Researcher: The target is a bacterial MerR family transcriptional regulator.

Target sequence: MTITEVSEQFALSADTLRYYERIGLIPPVTRNKSGVRDYGEEDIKWVEFIKCMRSAGMPIETLIEYVNMFRQGEVTKQARKELLIGERKALIKRIQEMQETLARLDKKIAAYDEKVCIK

Starting antibody Fv: VH: QVQLQQSGPRLVRPSQTLSLTCAISGDSIDSWSNDWSWIRQSPSRGLEWLGRTYLFLIPSNKYAVSVESRITVNPDTSRNQFTLQLNSVTPEDTALYYCAREFLKGRNDYFFDYWGQGTLVTVSS VL: QSALTQPASVSGSPGQSITISCTGTSSDIGRYNRVHWYQQHPDKAPKVLLYEVSKRPSGVSSRFSGSKSGNTASLTISGLQAEDQADYHCQSLGFFLVRVFGGGTKLTVL

Structure prediction before any mutation:
């Protein structure tokens, strides 16, 4: 797939995709004979994974470390697991905070009905 | 060694949902290197790829355009299996259904190296 | 998308060579070197025969070879044997890396 096709499929700008590759967030993408990026299935798997983890709030630096360890193979398997366990705990905390925010929003909405009656 | 064992009903009424299960042994459904596909075969259309899932941390699905509005493929890590659901079936969905592992050998060498035994599904009233 | 085009049938005598073609477009076979071939005996699932145009998995005879030119891939079976009688399917990547199959070719050994 071309960078334009990937950009449309994942709703990530071409500049974002190039940036992700430059900083090591995704592994280098193979170029065709014309020098144009040619995304294969593995490259698409990385783009999807990184987009998903970024939207869940995983820090860029943590993801760069994870990608680098993954490319080193089985020797880093335990370290990768421990890194993901830490991010799981952070994600649970963010979910709890969002639930608390929703509850506060619900109370504010209900209070509008009470204030209308006070008039 | 990898084995794929299929199960599910062999007769489905028109407009209902076709549902099949593929149990995996000798490999894990959440392997980065492998995609898990459903493929069907009929005398009129030959082999037809329907879709695939892979699961590393988050499930990811891709479906053939011809069925994408009706198909769902779901991984299940607890049972090490994946399912096919095809909604609103017609007699044209009558086919021999296979599950298959799509193996990544190297960066771009994806091919179907292990197949289930096949399930002939008939859609009729 | 449209299936890749294969001849419906081919035949040959034992000891001869035969070739099965698989024709696509510049968007699939012409774009990628990811053409795979599957052999399917009656009442059995397909089995990978060649991958990436010409690579043989372990256990596949060197009598099976593959090539690609432009939008056409070819499977060649040399020294034809009775057990080679089967259906042969080509497969490639289509638009957005969707998987596409040919219509299949029935090989008859005379």
């Amino acid at each position: 797939m071309t960078i334009t096709e990937v950009s449309e499929q994942f709703a990530l700008s071409a500049d974002t995709l190039r940036y992700y590759e430059r900083i090591g967030l995704i592994p280098p993408v193979t170029r065709n004979k014309s020098g144009v990026r040619d995304y294969g299935e593995e490259d698409i798997k990385w783009v999807e994974f990184i987009k998903c983890m970024r939207s869940a709030g995983m820090p860029i630096e943590t993801l760069i470390e994870y990608v680098n360890m993954f490319r080193q193979g089985e020797v880093t398997k335990q370290a990768r697991k421990e890194l993901l366990i830490g991010e799981r705990k952070a994600l649970i905390k963010r979910i709890q905070e969002m639930q608390e925010t929703l509850a506060r929003l619900d109370k504010k909405i209900a209070a509008y009905d009470e204030k209308v009656c006070i008039k | 060694q990898v084995q794929l064992q299929q199960s599910g009903p062999r007769l489905v009424r028109p407009s209902q949902t076709l549902s099949l299960t593929c149990a995996i042994s000798g490999d894990s459904i959440d392997s980065w290197s492998n995609d898990w596909s459903w493929i069907r075969q009929s005398p009129s259309r030959g082999l037809e790829w329907l879709g695939r899932t892979y699961l590393f941390l988050i499930p990811s699905n891709k479906y053939a355009v011809s069925v994408e509005s009706r198909i769902t493929v779901n991984p299940d890590t607890s049972r090490n299996q994946f399912t096919l659901q095809l909604n609103s079936v017609t007699p044209e969905d009558t086919a021999l259904y296979y599950c298959a592992r799509e193996f990544l050998k190297g960066r771009n060498d994806y091919f179907f190296d292990y197949w289930g035994q096949g399930t002939l599904v008939t859609v009729s009233s | 998308q449209s299936a890749l085009t294969q001849p419906a049938s081919v035949s040959g005598s034992p000891g001869q060579s035969i070739t099965i073609s698989c024709t696509g477009t510049s968007s699939d076979i012409g774009r990628y070197n990811r053409v795979h071939w599957y052999q399917q005996h009656p009442d059995k699932a397909p089995k990978v025969l060649l991958y990436e145009v010409s690579k043989r998995p372990s256990g596949v005879s060197s009598r099976f070879s593959g090539s690609k030119s432009g939008n056409t891939a070819s499977l060649t079976i040399s020294g034809l044997q009775a057990e080679d009688q089967a259906d042969y399917h080509c497969q490639s990547l289509g638009f957005f890396l969707v998987r596409v199959f040919g219509g299949g070719t029935k090989l008859t050994v005379l």

Modeller: All structures and effects here are predicted, and none comes from a binding measurement.

Researcher: Numbering the heavy chain (HC) and light chain (LC) each sequentially, what does HC R107->Y in CDR-H3 do?

Modeller: The variant is predicted to bind far more weakly. The arginine forms a salt bridge with target D43 and hydrogen bonds to target T30 and the P28 backbone. Tyrosine cannot supply that charge, a plausible cause, though the variant has no reliable pose.

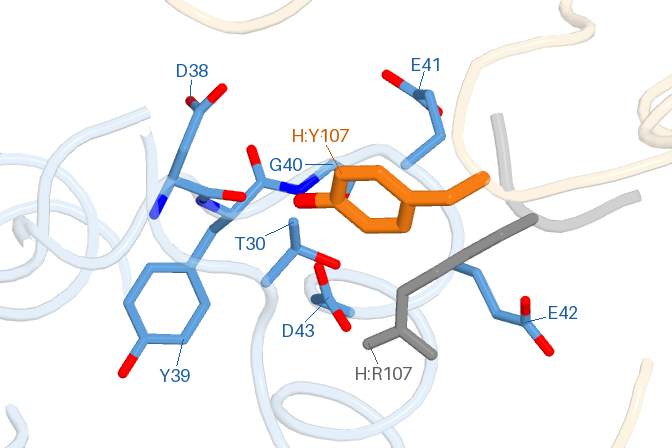
HC R107->Y overlaid on the parent's pose near target T30 and D43, with the old side chain gray, the new one orange and target residues blue. Each close-up shows one of several predicted models, with close polar atoms joined by dashes; the text goes by what most predictions agree on, which may be fewer bonds.

Researcher: What about HC L104->T with LC R34->Y and LC L97->N?

Modeller: Predicted binding is much weaker. In the parent, HC L104 rests against target E42, LC L97 covers target M1, G40 and E41, and LC R34 has no stable contact. Making both leucines polar may sacrifice packing, but the new arrangement is uncertain.

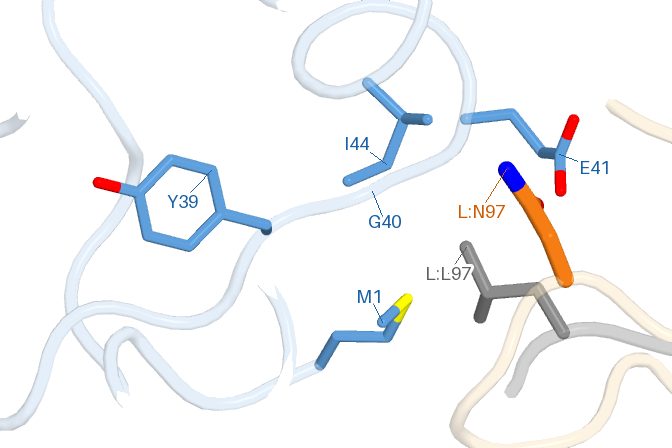
LC L97->N overlaid on the parent's pose, beside target M1, G40 and E41.

Researcher: And HC W32->M, HC F56->V and HC R107->D together?

Modeller: They are expected to reduce affinity greatly. HC W32 in CDR-H1 lies against target K45, W46 and F70, and HC F56 in CDR-H2 against target F49, Y66 and F70. No dependable pose emerges, but both rings are gone, and aspartate could repel target D43.

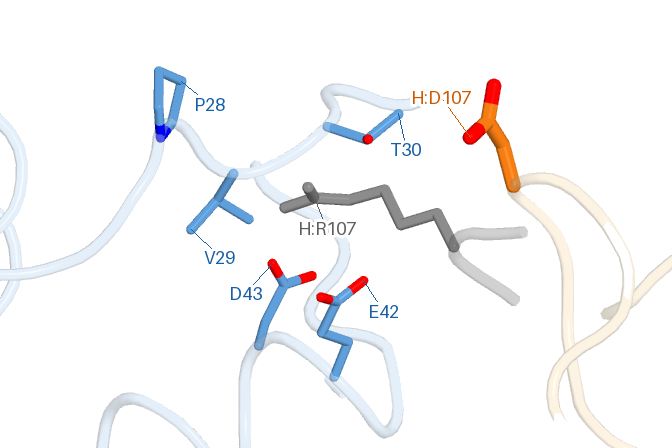
HC R107->D overlaid on the parent's pose, near target T30, E42 and D43.

Researcher: How does HC F56->I fare with HC R107->L?

Modeller: This variant is predicted to bind more weakly. Isoleucine keeps hydrophobicity without the flat ring, and leucine cannot reproduce arginine's polar bonds to target P28, T30 and D43. Either loss could matter, and the new contacts are unresolved.

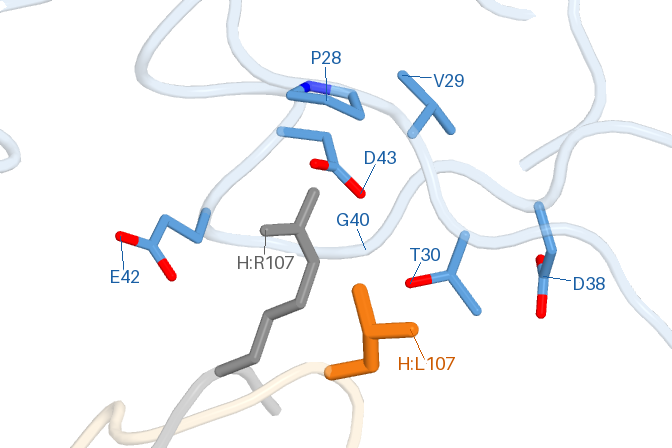
HC R107->L overlaid on the parent's pose, near target P28, T30 and D43.

Researcher: What comes of HC N34->Y, HC F56->Y and HC R107->V?

Modeller: Predicted binding is far weaker, so the starting design remains the parent. HC N34 only grazes target K45, and the variant cannot be placed with confidence. Every replacement so far at HC 107 removes a positive charge near target D43, which suggests a shared cause.

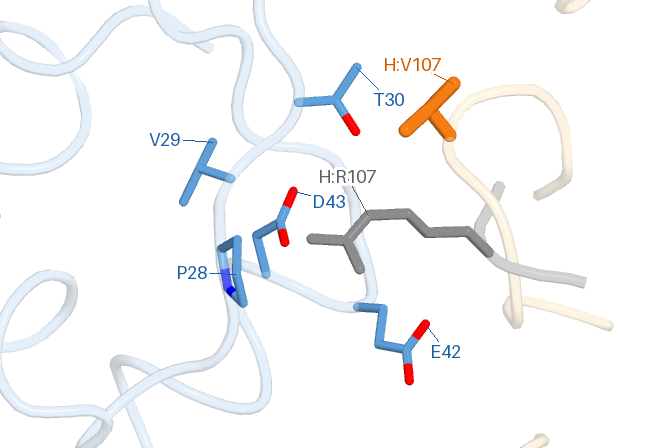
HC R107->V overlaid on the parent's pose, near target P28, T30 and D43.

Researcher: And HC R52->K with HC R107->K?

Modeller: The pair is expected to enhance affinity, and this variant becomes the parent. HC K52 keeps the salt bridge to target E41, although it sits near the like-charged target K45. HC K107 preserves the bonds to target P28, T30 and D43 and adds packing against D43, consistent with charge mattering here. Meanwhile HC F56 gains contact with target E42, K45 and W46, as HC W32 leaves the latter two. Neither lysine can take the credit alone.

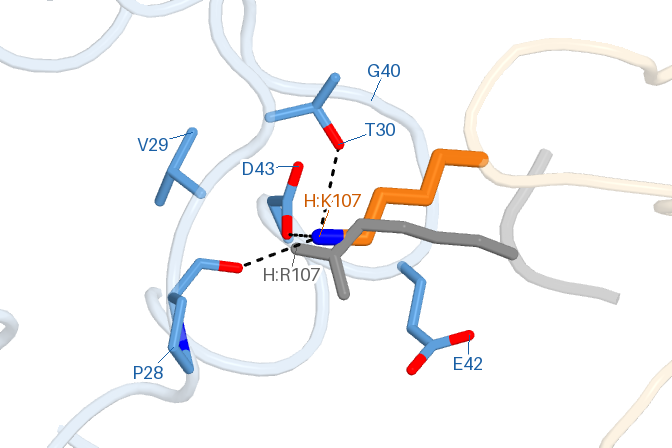
HC R107->K with target P28, T30 and D43.

Researcher: What does HC N108->R do in CDR-H3?

Modeller: It gives stronger predicted binding and is carried forward. The asparagine has no stable contact, whereas arginine forms a salt bridge with target D38, hydrogen bonds to its backbone, and pairs backbone to backbone with target E41. HC K107 loses its bridge to target D43, while framework HC K62 gains one to target E48. A long positive side chain appears to suit this acidic stretch.

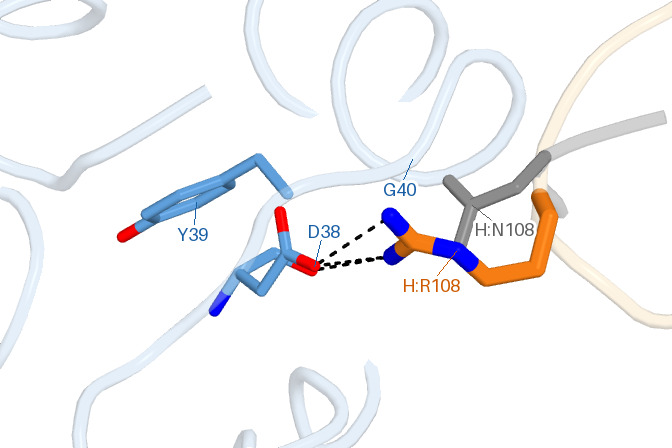
HC N108->R with target D38, Y39 and G40.

Researcher: How about HC W32->D, HC K105->V and LC F95->R?

Modeller: That variant is predicted to bind more tightly and takes over as parent. The direct contacts don't explain why: HC 32 trades packing on target F70 and G73 for a like charge near target E74, and the other two positions have no stable contact before or after. Elsewhere, HC L57 gains packing on target K45, and HC K107 a backbone hydrogen bond with target E42.

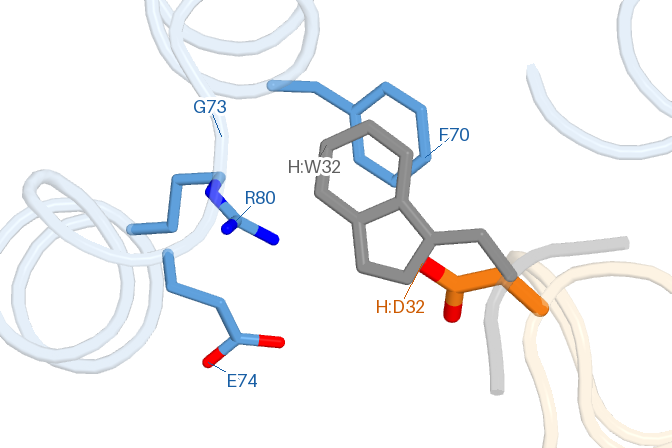
HC W32->D with target F70, G73 and E74.

Researcher: What happens with HC F56->G alone?

Modeller: It is expected to reduce affinity. The ring lies against target E42, K45 and F70, and glycine holds none of them. HC Y54 and HC K62 also lose their bonds to target E48, so the ring may help seat the whole loop.

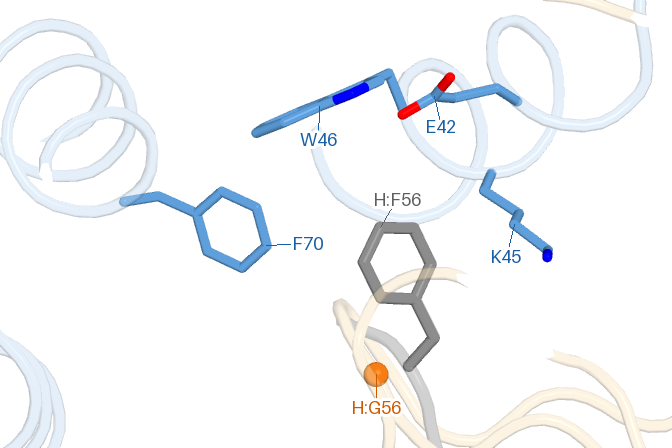
HC F56->G with target E42, K45, W46 and F70.

Researcher: And HC Y54->R, also in CDR-H2?

Modeller: Predicted binding is much weaker. Tyrosine leans on target K45 and hydrogen bonds to target E48. Arginine keeps the packing and makes a salt bridge with E48, but puts a positive charge beside K45, and HC K62 loses its own bridge to E48. Crowded positive charges probably outweigh the new pairing.

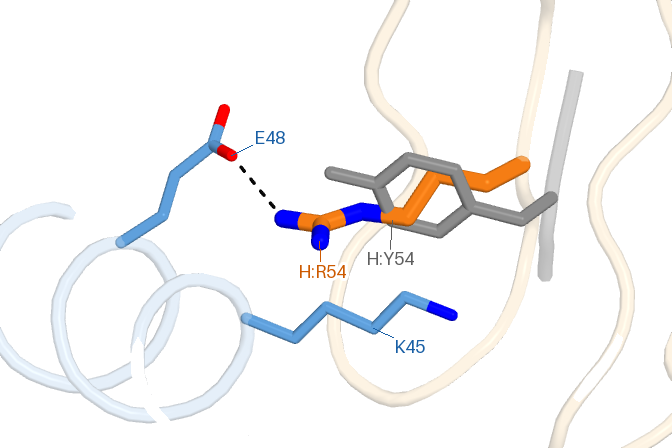
HC Y54->R with target K45 and E48.

Researcher: What about HC Y54->F?

Modeller: Predicted affinity is about the same, and the parent keeps tyrosine. Phenylalanine gives up the hydrogen bond to target E48 but still lies against target K45. The uncharged ring seems to matter more than the hydroxyl.

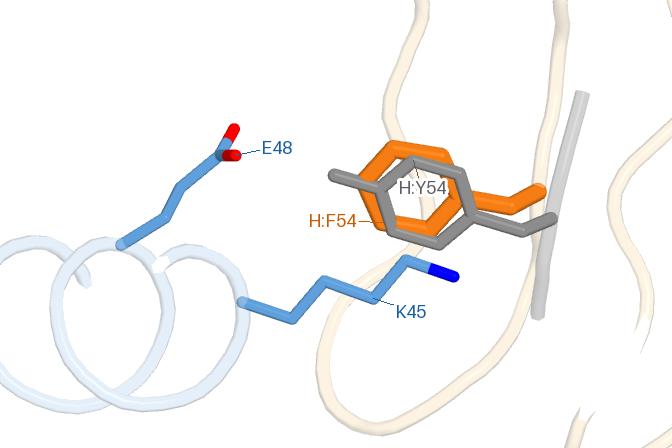
HC Y54->F with target K45 and E48.

Researcher: How do HC D35->K and LC L97->A fare together?

Modeller: The variant is predicted to bind more weakly. HC 35 in CDR-H1 switches its salt bridge from target K45 to target E41. LC 97 in CDR-L3 leaves target M1 and I44 and touches E41 instead. The bonds from HC Y54 and HC K62 to target E48 also disappear. The charge reversal, the smaller side chain or both could be responsible.

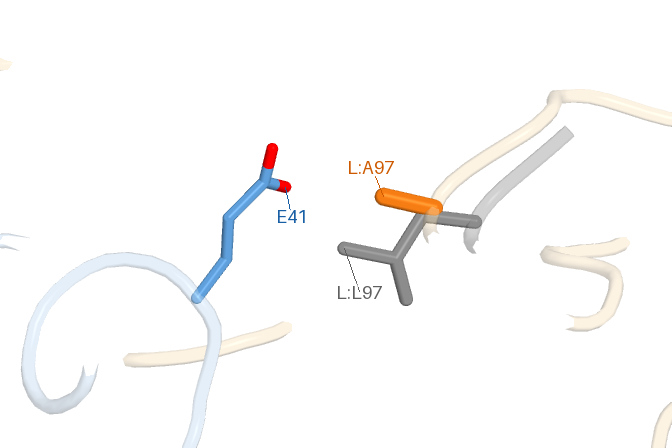
LC L97->A beside target E41, with the parent overlaid on the variant's pose.

Researcher: And HC S33->D in CDR-H1?

Modeller: Predicted binding is essentially unchanged, so serine stays. It has no stable contact, and aspartate brings a like charge near target E42, perhaps too loosely to matter.

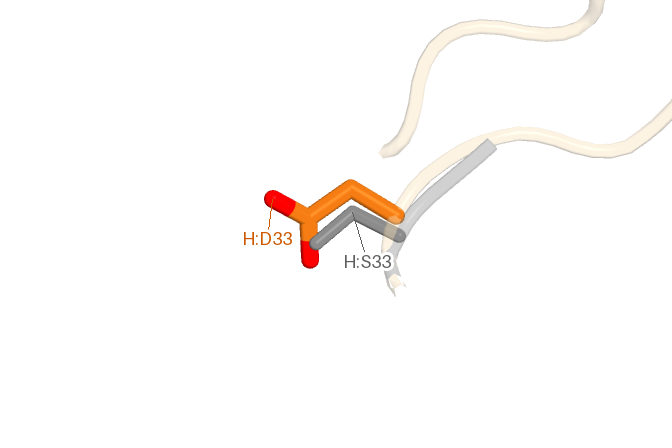
HC S33->D, with no target residue close enough to be drawn.

Researcher: What does LC R31->K do in CDR-L1?

Modeller: It is expected to leave affinity much as it is, and is not kept. Both side chains form a salt bridge with target E5, so either positive residue seems to serve.

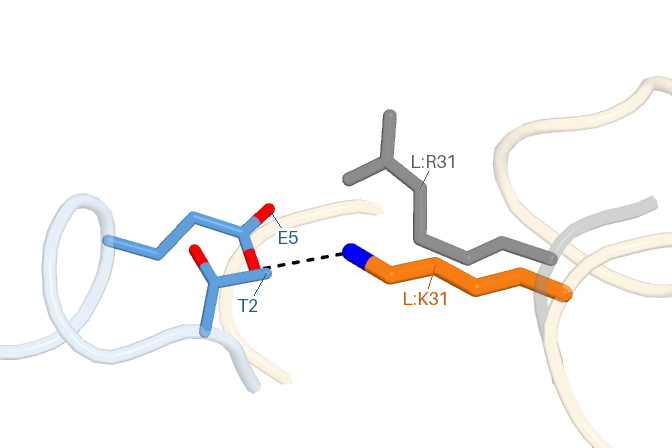
LC R31->K with target T2 and E5.

Researcher: What about LC R34->Y with LC L93->V?

Modeller: This variant is predicted to bind more tightly and becomes the parent. LC R34 skims target M1 and LC L93 rests on target E41, yet neither new residue makes a stable contact. The benefit may be indirect, since HC K107 gains a salt bridge to target E42, HC R108 gains one to target D43, and HC D109 no longer sits close to the like-charged E41. LC R34->Y also appears in an earlier variant with much weaker predicted binding, so it guarantees nothing alone.

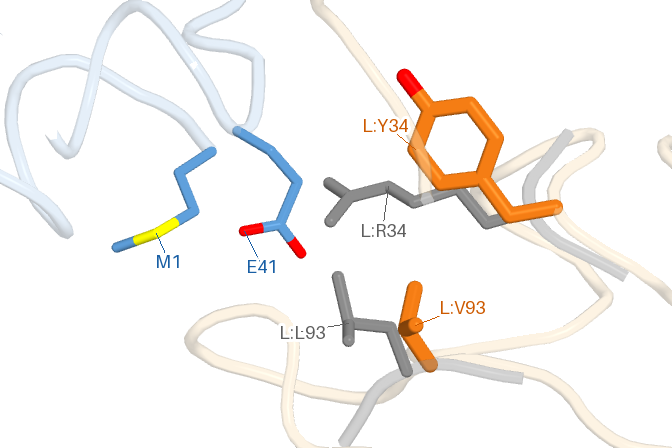
LC L93->V and LC R34->Y with target M1 and E41.

Researcher: And LC R95->T with LC L97->K, both in CDR-L3?

Modeller: Together they are expected to reduce affinity. In this parent LC R95 forms salt bridges with target E5 and E8, which threonine loses. LC L97 lies against target M1 and E41, whereas lysine only brushes E41 and I44. Neighbouring LC F96 also leaves target M1 and E5, suggesting that the loop loosens.

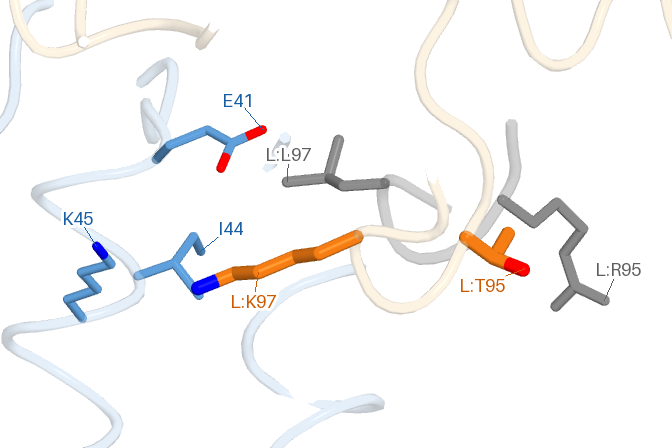
LC L97->K and LC R95->T near target E41, I44 and K45, with the parent overlaid on the variant's pose.

Researcher: What does LC Y32->F do in CDR-L1?

Modeller: Predicted binding is weaker. Tyrosine hydrogen bonds to the backbone of target M1, while phenylalanine merely grazes target M1 and D38. HC R108 also loses its bridge to target D43. This hydroxyl appears to count, unlike that of HC Y54.

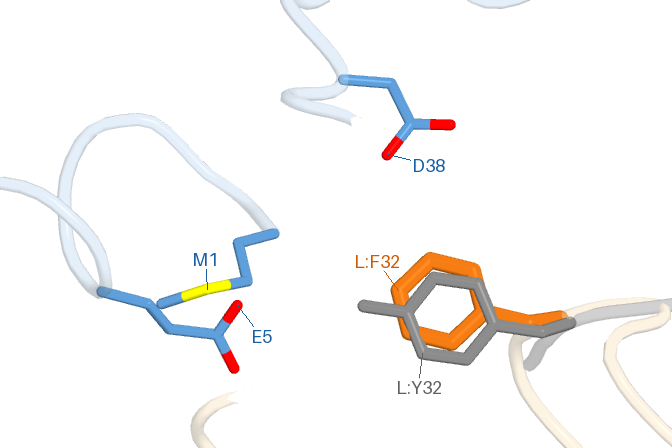
LC Y32->F with target M1, E5 and D38.

Researcher: Which design is best overall?

Modeller: It carries HC W32->D, R52->K, K105->V, R107->K and N108->R, plus LC R34->Y, L93->V and F95->R. It is predicted to bind far more tightly than the start, with moderate confidence in the modelled interface.

Its sequence: VH: QVQLQQSGPRLVRPSQTLSLTCAISGDSIDSDSNDWSWIRQSPSRGLEWLGKTYLFLIPSNKYAVSVESRITVNPDTSRNQFTLQLNSVTPEDTALYYCAREFLVGKRDYFFDYWGQGTLVTVSS VL: QSALTQPASVSGSPGQSITISCTGTSSDIGRYNYVHWYQQHPDKAPKVLLYEVSKRPSGVSSRFSGSKSGNTASLTISGLQAEDQADYHCQSVGRFLVRVFGGGTKLTVL

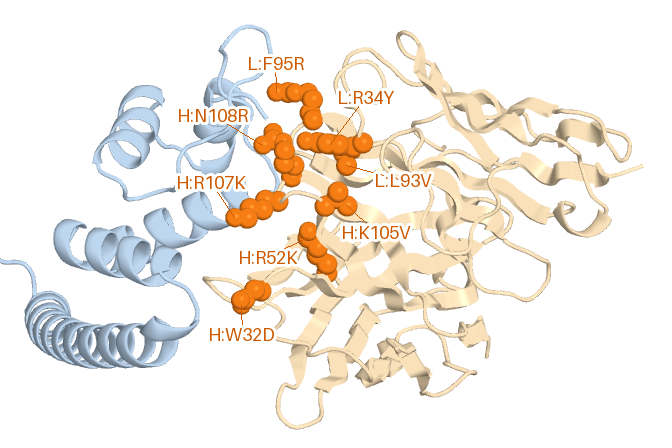
The whole final complex, with the target pale blue, the binder pale orange and side chains that differ from the start as orange spheres.

Researcher: What does this target want from a binder?

Modeller: The predictions favor positive side chains facing its acidic patches: HC K107 and HC R108 at target D38, E42 and D43, LC R99 at target E41, and LC R95 and arginine or lysine at LC 31 around target E5 and E8.

Along the target helix bearing K45 and F49, they favor uncharged rings at HC 54 and HC 56, alongside hydrophobic HC L57 and HC I58, with acidic HC D35 paired to target K45. Around target M1, they favor the hydroxyl of LC Y32 and packing from LC F96 and LC L97.

They argue against a positive charge at HC 54 or stripping the side chain from HC 56. Removing the positive charge at HC 107, reversing the charge at HC 35 and making LC 97 small or polar also look unfavorable, although the last two are seen only alongside other replacements.